Client: A tryptophan on one of the target's helices stands out at this site. The target is a DUF4254 domain-containing protein from Pseudonocardiaceae, and the design is an 84-residue minibinder.

Target sequence: MRFRWRGFPDRRDGPGTVQLDPAAARLMRLVTLLELVDRAVVLQREADEVIVACGLPGETPGSVARRGRQVAAEYARIQGWVQDLCEGDEPGSLPRRIAELLCYHTEMLDLSLKLAFPRYRSSKLERRRRTLTGLGEPARILRESQAALRWWIEELDVRP

Starting binder: MLERFKRAAKAVEEYEVDNPEVKELAEELRKNLRIKVGFFESITGVPEEELDRRIRVVFKYAIPFLRSLGLNDLADEVERIANE

Co-folded model of the target and the binder:
């Protein structure tokens, strides 16, 4: 192994050999983003099941709380990774919109669990929880964003 | 394959970059790889062969990126690890 860090210059690693390609840097970031979004989309079925269960009248089983906390924790980790990965992207860009969609997924799960396991039951909270029908429109938009990412990666991957 | 990927990410993390023009881009790659390691370690219920396939995709993109930064010795080391 002959690197500059060993105190001796190597022409392969010299300053004059930088060959920057903006598309390559973007491709690396988008590939990681797609992996995170792919997992988030897979989780949507279980998230919907938890939210629907939280919306059913009466006492919500403790197993729903355990499943819901696990799924919410996974969305929160993915959200944090996406936010870190995409902090340099422009507001309103696809990566930044994906970060916002993941925030919605996390918040919807947290709200659903809060409504299903309240400190005090009330008729107002029972009415509110009955409006829970799943992740809704933001889940569909995330799947559309997933498809857009795949297309973007394919465009960059085939460019000379 | 995950253990090879973690070794490759460590090699990228520990490599000293002298060129200030490259330093920020190298740090961007390091952040990317740290996120990938955390994510791949967190995945459950995925067959090992599918995880290996996903990791090979990361190597496919990372090696040319390192070469584009002029970090060819590091790219060679990462490629060696990938092909073990």
């Amino acid at each position: 192994m002959r690197f500059r860090w060993r105190g001796f210059p190597d022409r392969r690693d010299g300053p004059g050999t930088v060959q920057l390609d903006p598309a390559a840097a973007r491709l690396m970031r988008l590939v990681t983003l797609l992996e995170l979004v792919d997992r988030a989309v897979v989780l949507q079925r279980e998230a919907d099941e938890v939210i629907v269960a939280c919306g059913l009248p009466g006492e919500t089983p403790g197993s729903v709380a355990r499943r819901g906390r696990q799924v919410a924790a996974e969305y929160a980790r993915i959200q944090g990774w996406v936010q870190d990965l995409c902090e340099g992207d422009e507001p309103g860009s696809l990566p930044r919109r994906i970060a916002e969609l993941l925030c919605y997924h996390t918040e919807m799960l947290d709200l659903s669990l809060k409504l299903a396991f309240p400190r005090y039951r009330s008729s107002k909270l029972e009415r509110r929880r009955r409006t829970l029908t799943g992740l809704g429109e933001p889940a569909r938009i995330l799947r559309e964003s997933q498809a857009a990412l795949r297309w973007w990666i394919e465009e960059l991957d085939v460019r000379p | 394959m995950l253990e090879r990927f973690k070794r490759a990410a460590k090699a990228v993390e520990e490599y000293e970059v002298d060129n200030p023009e490259v330093k920020e881009l190298a740090e961007e790659l390091r952040k990317n790889l740290r996120i990938k390691v955390g994510f791949f370690e967190s995945i459950t219920g995925v067959p090992e062969e599918e995880l290996d396939r996903r990791i090979r995709v990361v190597f496919k993109y990372a090696i040319p990126f390192l070469r584009s930064l002029g970090l060819n010795d590091l790219a060679d080391e990462v490629e060696r690890i990938a092909n073990e």

Consultant: That is target Trp81, which meets Ile35 and Phe39 on the binder's second helix. The binder's third helix lies against the target around Met28. All structures and binding outcomes here come from computation, not experiment. Each trial mutates the best design so far, the incumbent, and is judged against it.

Client: Do Glu28 to Lys, Asn32 to Gly and Tyr61 to Met together damage the interface?

Consultant: Yes, predicted binding suffers greatly, so the starting design stays. Binder Glu28 had a salt bridge to target Arg29, Asn32 hydrogen-bonded to target Met28 and Thr32, and Tyr61 covered target Leu27, Met28, Val31 and Asp157. The mutant cannot be placed reliably, and no single mutation can be blamed.

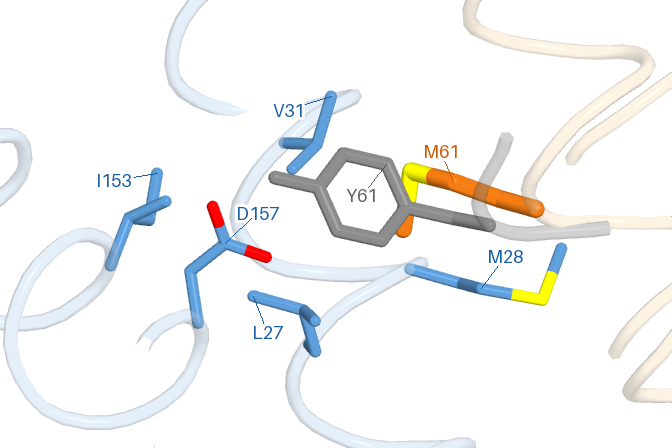
Tyr61 to Met near target Leu27, Met28, Val31 and Asp157, with the old side chain gray, the new one orange and target residues blue. In every panel, a dashed line is a polar contact in that particular model; a bond that most other predictions lack is treated as absent in the text.

Client: After Tyr61 to Ile, Gly70 to Gln and Asp76 to Glu, does the binder bind more or less avidly?

Consultant: Apparently neither; predicted binding looks about the same, and the incumbent stays. In a shifted pose, binder Ile61 keeps only target Met28, while Gln70 reaches target Thr17 and Val18 from a loop, perhaps compensating. Binder position 76 makes no lasting contact either way.

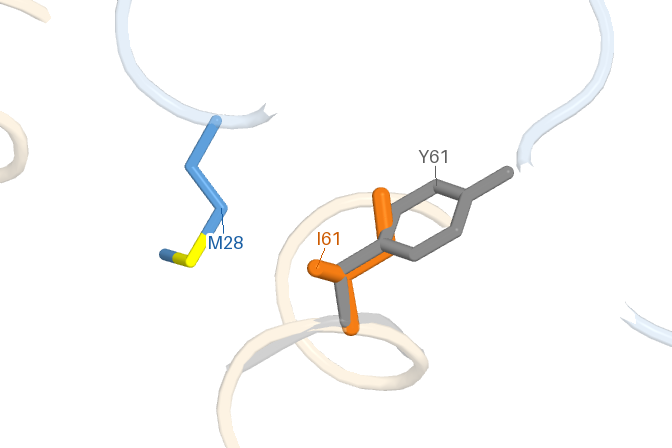
Tyr61 to Ile beside target Met28, with the old binder overlaid on the new pose.

Client: What happens when the binder carries Tyr15 to Leu, Phe39 to Leu and Leu69 to Ala?

Consultant: Predicted binding deteriorates sharply, and the set is dropped. Binder Leu39 still meets target Glu35, Leu36, Arg39 and Trp81, Leu15 gains target Phe3, and position 69 remains peripheral. These contacts do not explain the loss.

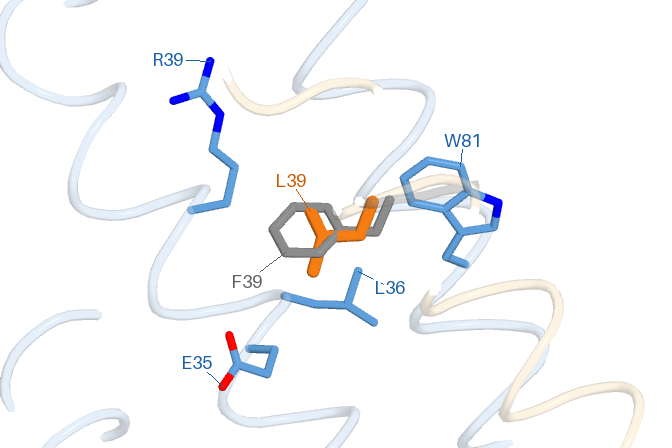
Phe39 to Leu among target Glu35, Leu36, Arg39 and Trp81.

Client: Can Asp18 to Ser, Phe39 to Trp and Asp73 to Ala be regarded as beneficial?

Consultant: No, they are predicted to be detrimental. Binder Trp39 keeps the same neighbours, Ala73 gains a backbone hydrogen bond to target Asp13, and position 18 stays unengaged. Binder Asn32 stops packing against target Thr32. The larger ring may fit less well, but this trial does not isolate it.

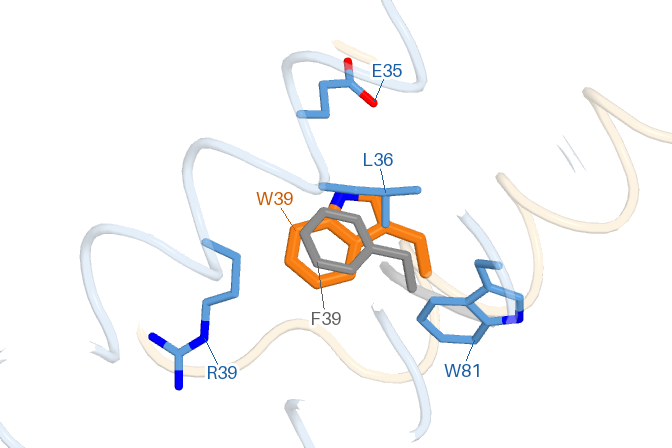
Phe39 to Trp among target Glu35, Leu36, Arg39 and Trp81.

Client: Can you tell me whether Phe65 to Leu damages the interface?

Consultant: It is expected to benefit binding, and this design becomes the incumbent. On the binder's third helix, leucine keeps target Ala25 and Met28 but releases Ala24. A smaller hydrophobic group may sit more comfortably against that helix, though the contacts, which also thin elsewhere, offer no clear explanation.

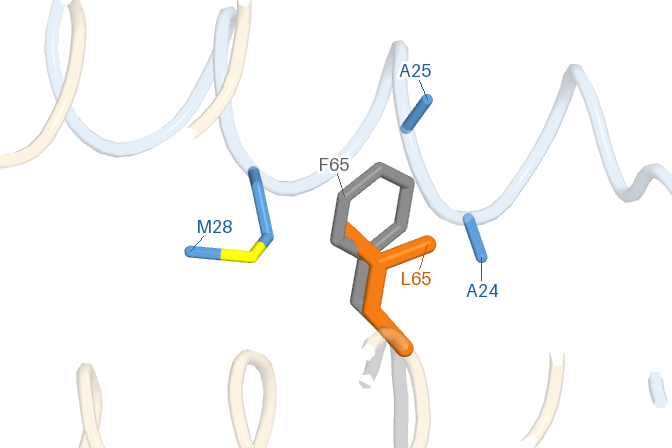
Phe65 to Leu beside target Ala24, Ala25 and Met28.

Client: After Asn32 to Asp, is binding more or less avid?

Consultant: Less avid, the predictions suggest. The pose shifts, and binder Asp32 keeps the hydrogen bond to target Thr32 but loses the one to the backbone of target Met28. It now lies against target Leu85, plausibly a poor neighbour for a negative charge.

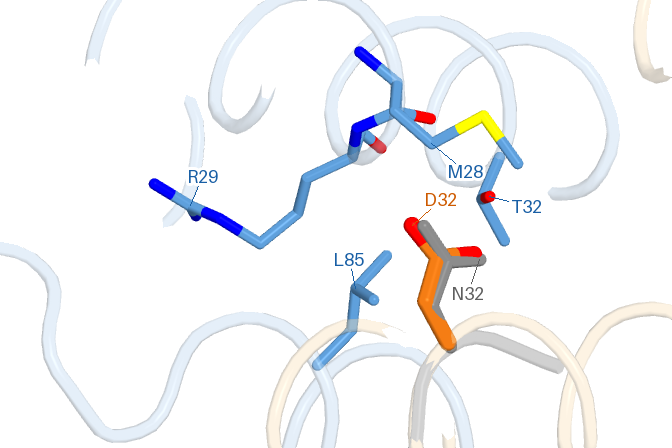
Asn32 to Asp among target Met28, Arg29, Thr32 and Leu85.

Client: What happens with Lys36 to Leu, Phe39 to His and Pro64 to Arg?

Consultant: Modelled binding deteriorates greatly. Binder position 36 loses its hydrogen bond to target Thr32 and salt bridge to target Glu35, while position 39 leaves the patch around target Trp81. The binder shifts, and none of the new residues holds a stable contact. Losing the second helix's grip is a likely cause.

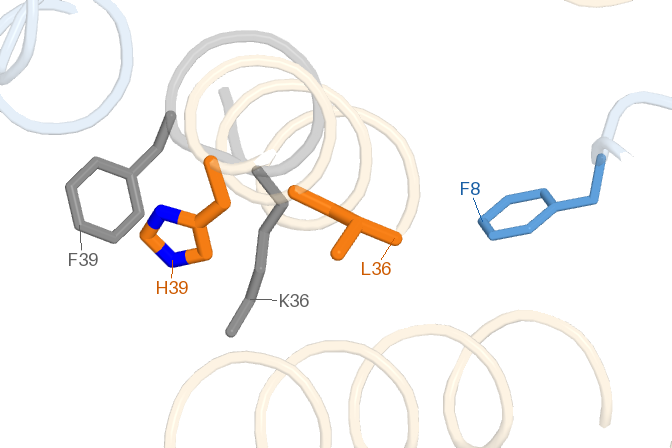
Phe39 to His and Lys36 to Leu with target Phe8, the old binder overlaid on the new pose.

Client: Are Lys60 to Gly, Pro64 to Arg and Leu69 to Phe beneficial for engaging the target?

Consultant: Yes, they are predicted to be, and all three carry forward. In a shifted pose, binder Arg64 forms a salt bridge with target Asp21 and rests against target Ala24, where proline offered no regular contact. Binder Gly60 gives up a faint touch on target Asp157, and Phe69 only grazes target Val18 and Leu20. The charge pair may explain the gain, but the credit belongs to the set.

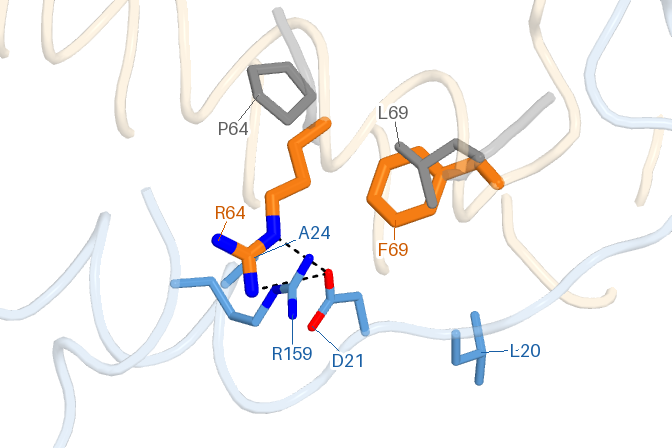
Pro64 to Arg and Leu69 to Phe near target Leu20, Asp21 and Ala24.

Client: Does Tyr61 to Trp damage the interface?

Consultant: Yes, computed binding suffers. Binder Trp61 keeps target Leu27 and Met28 and adds Ala24, but the bridge from binder Arg64 to target Asp21 disappears. The bulkier ring may unsettle its neighbours.

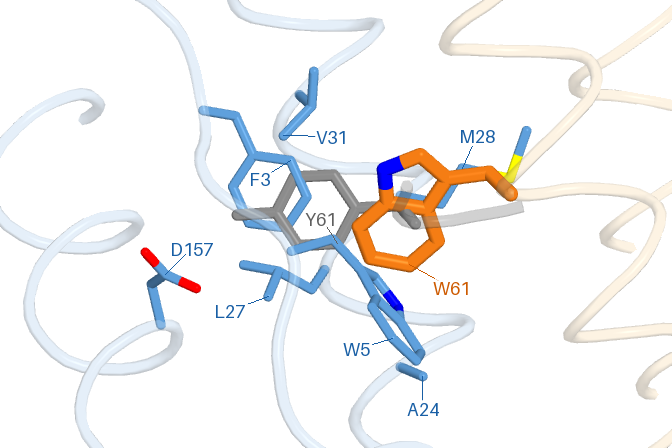
Tyr61 to Trp near target Ala24, Leu27 and Met28.

Client: After Asn32 to Ile, does the binder hold more or less avidly?

Consultant: Apparently neither; predicted binding is level, so asparagine stays. Binder Ile32 gives up hydrogen bonds to target Met28 and Thr32 and nestles against target Met28 and Arg29. Nonpolar packing seems able to replace those bonds.

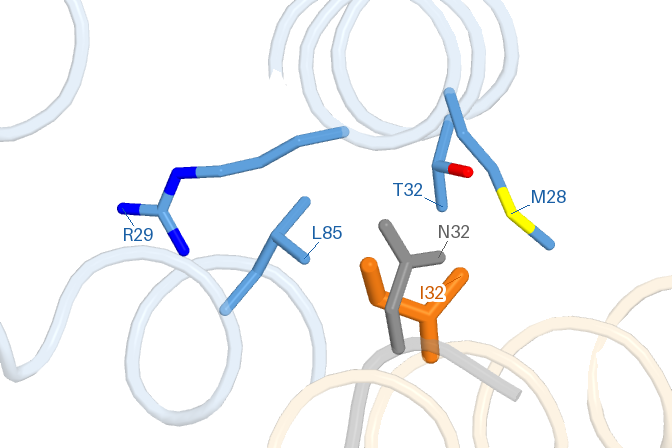
Asn32 to Ile among target Met28, Arg29, Thr32 and Leu85.

Client: What happens when the binder carries Arg64 to Ile?

Consultant: Binding is expected to deteriorate. Isoleucine finds target Trp5 but cannot pair with target Asp21, and it leaves target Ala24. This single mutation supports the value of arginine here, probably through its charge.

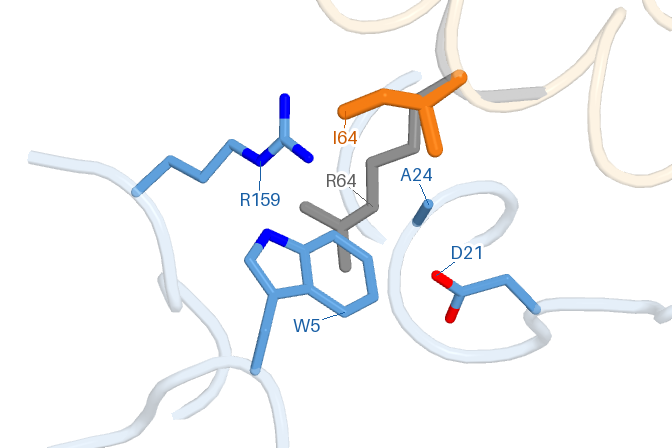
Arg64 to Ile near target Trp5, Asp21 and Ala24.

Client: Can Gly38 to Arg be regarded as beneficial?

Consultant: No, it is predicted to be severely detrimental. Binder Gly38, on the second helix, only brushes target Trp81, whereas arginine presses against it. Added contact does not itself explain the loss; there may be too little room for a long, charged side chain.

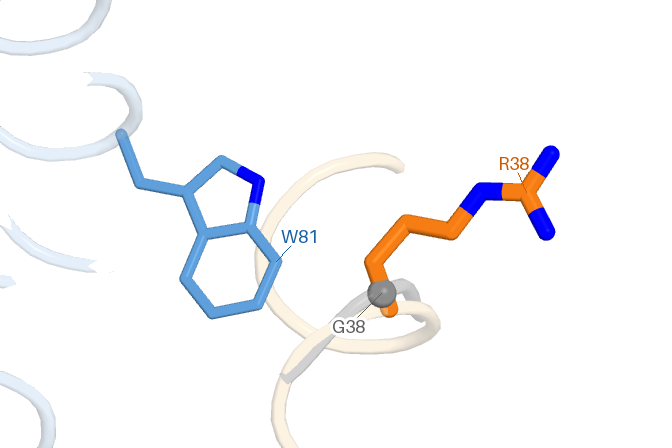
Gly38 to Arg beside target Trp81.

Client: Would Gly60 to Tyr damage the interface?

Consultant: No, predicted binding benefits, making this the incumbent. Glycine had no regular partner, while binder Tyr60 lies against Pro9 in a target loop. Aromatic rings pair well with proline, which may outweigh binder Leu33 and Leu65 losing target Met28.

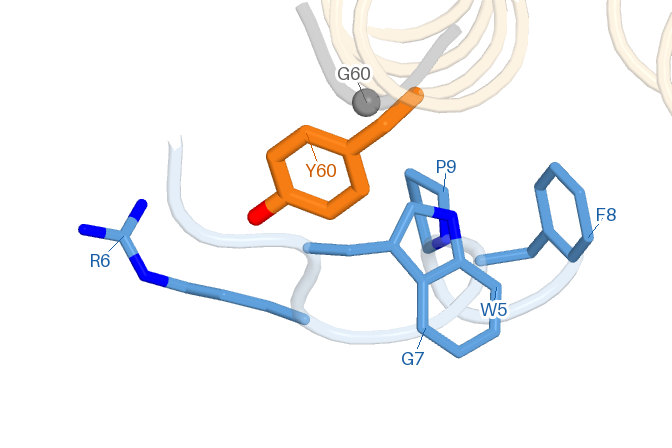
Gly60 to Tyr beside the target loop from Trp5 to Pro9.

Client: After Asp76 to Glu alone, is binding more or less avid?

Consultant: Neither, it seems; computed binding looks unchanged, and aspartate stays. In the incumbent, Asp76 on the binder's fourth helix has a salt bridge to target Arg11, which glutamate scarcely touches. That particular bridge appears dispensable.

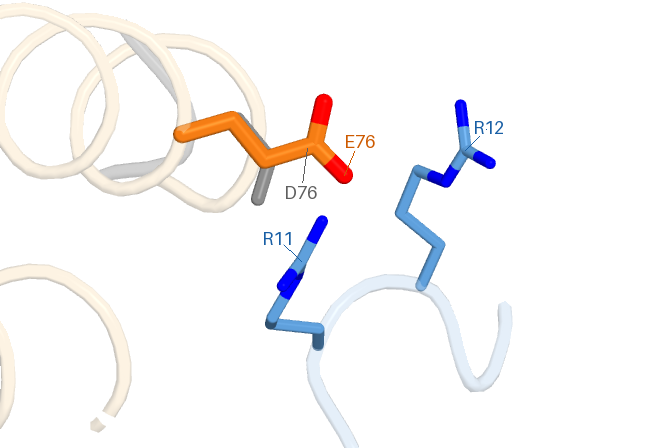
Asp76 to Glu near target Arg11 and Arg12.

Client: What happens to binding with Ile35 to Tyr?

Consultant: It deteriorates steeply in the prediction. Binder Ile35 sits against target Trp81 and Leu85. Tyrosine keeps the tryptophan but swaps the leucine for target Met1, and the binder docks differently. The long, polar-tipped ring probably cannot fit where isoleucine does.

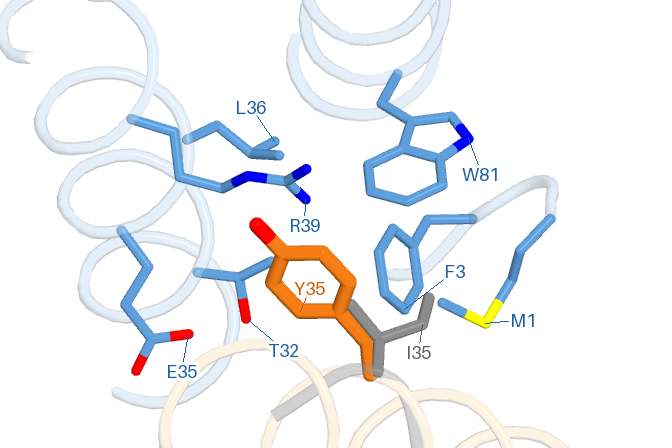
Ile35 to Tyr near target Met1 and Trp81, with the old binder overlaid on the new pose.

Client: Are Glu21 to Val, Asn32 to Gln and Arg53 to Lys beneficial?

Consultant: No, they are modelled as strongly detrimental. Binder Val21 loses target Val18, Lys53 loses a marginal touch on target Phe3, and Gln32 moves its hydrogen bond from the backbone of target Met28 to that of Arg29. The pose shifts, and binder Lys36 loses its bonds to target Thr32 and Glu35. The longer amide might displace the helix, though its effect is not isolated.

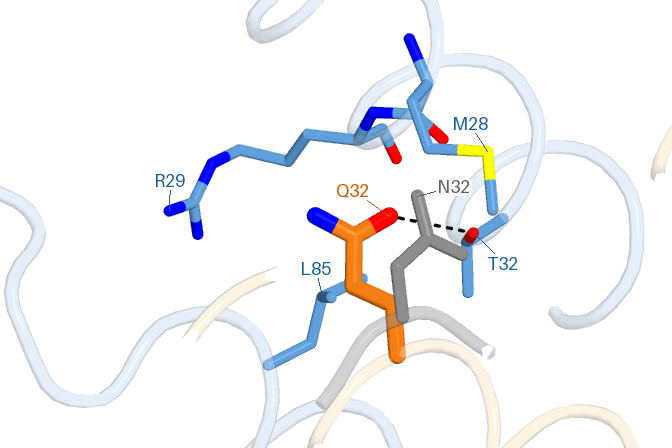
Asn32 to Gln among target Met28, Arg29, Thr32 and Leu85.

Client: Does Lys36 to His damage the interface?

Consultant: Yes, binding is predicted to suffer. Binder His36 still hydrogen-bonds to target Thr32 but touches target Glu35 without a salt bridge, and the pose shifts. Shorter and mostly uncharged, histidine seems a poor substitute beside that carboxylate.

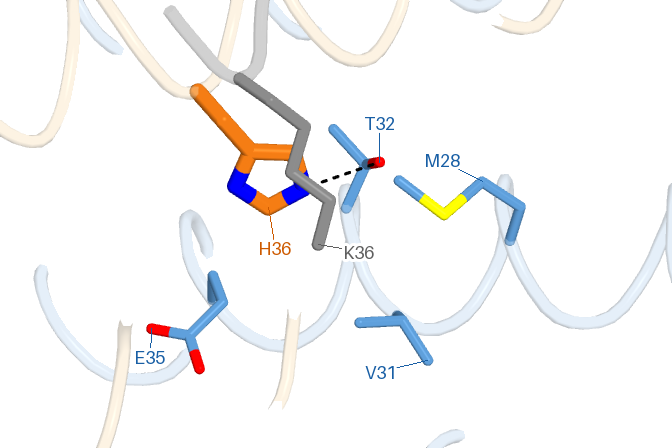
Lys36 to His near target Thr32 and Glu35.

Client: Which design comes out best overall?

Consultant: The one carrying Lys60 to Tyr (by way of glycine), Pro64 to Arg, Phe65 to Leu and Leu69 to Phe. Its predicted binding is far better than the starting design's, and its interface is modelled with confidence.

Final binder: MLERFKRAAKAVEEYEVDNPEVKELAEELRKNLRIKVGFFESITGVPEEELDRRIRVVFYYAIRLLRSFGLNDLADEVERIANE

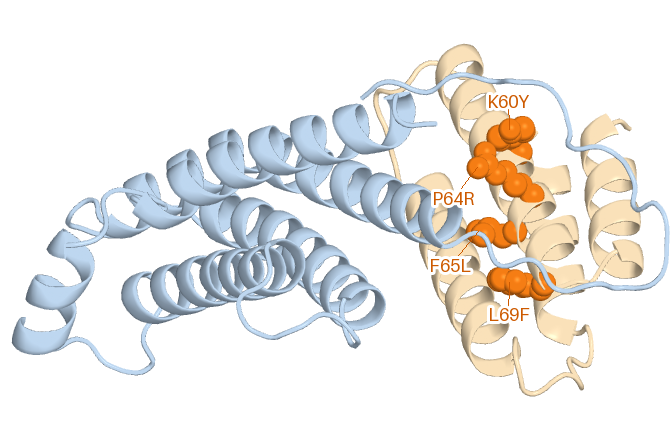
The final complex, with the target pale blue, the binder pale orange and side chains that differ from the start as orange spheres.

Client: So what does this target want from a binder?

Consultant: On the binder's second helix, the predictions favor a compact hydrophobic Ile35 against target Trp81 and Leu85, a tiny Gly38 beside that tryptophan, and a positive Lys36 reaching target Thr32 and Glu35. Binder Phe39 also looks worth keeping, although its replacements all came with other mutations. Binder position 32 accepts asparagine or isoleucine.

On the third helix, they favor an aromatic Tyr60 against target Pro9, a positive Arg64 opposite target Asp21, and leucine over phenylalanine at 65, by target Ala25. The separate contribution of binder Phe69 is unknown.

They argue against extra bulk at binder positions 35, 38 and 61, a negative charge at 32, and removing the positive charge at 36 or 64.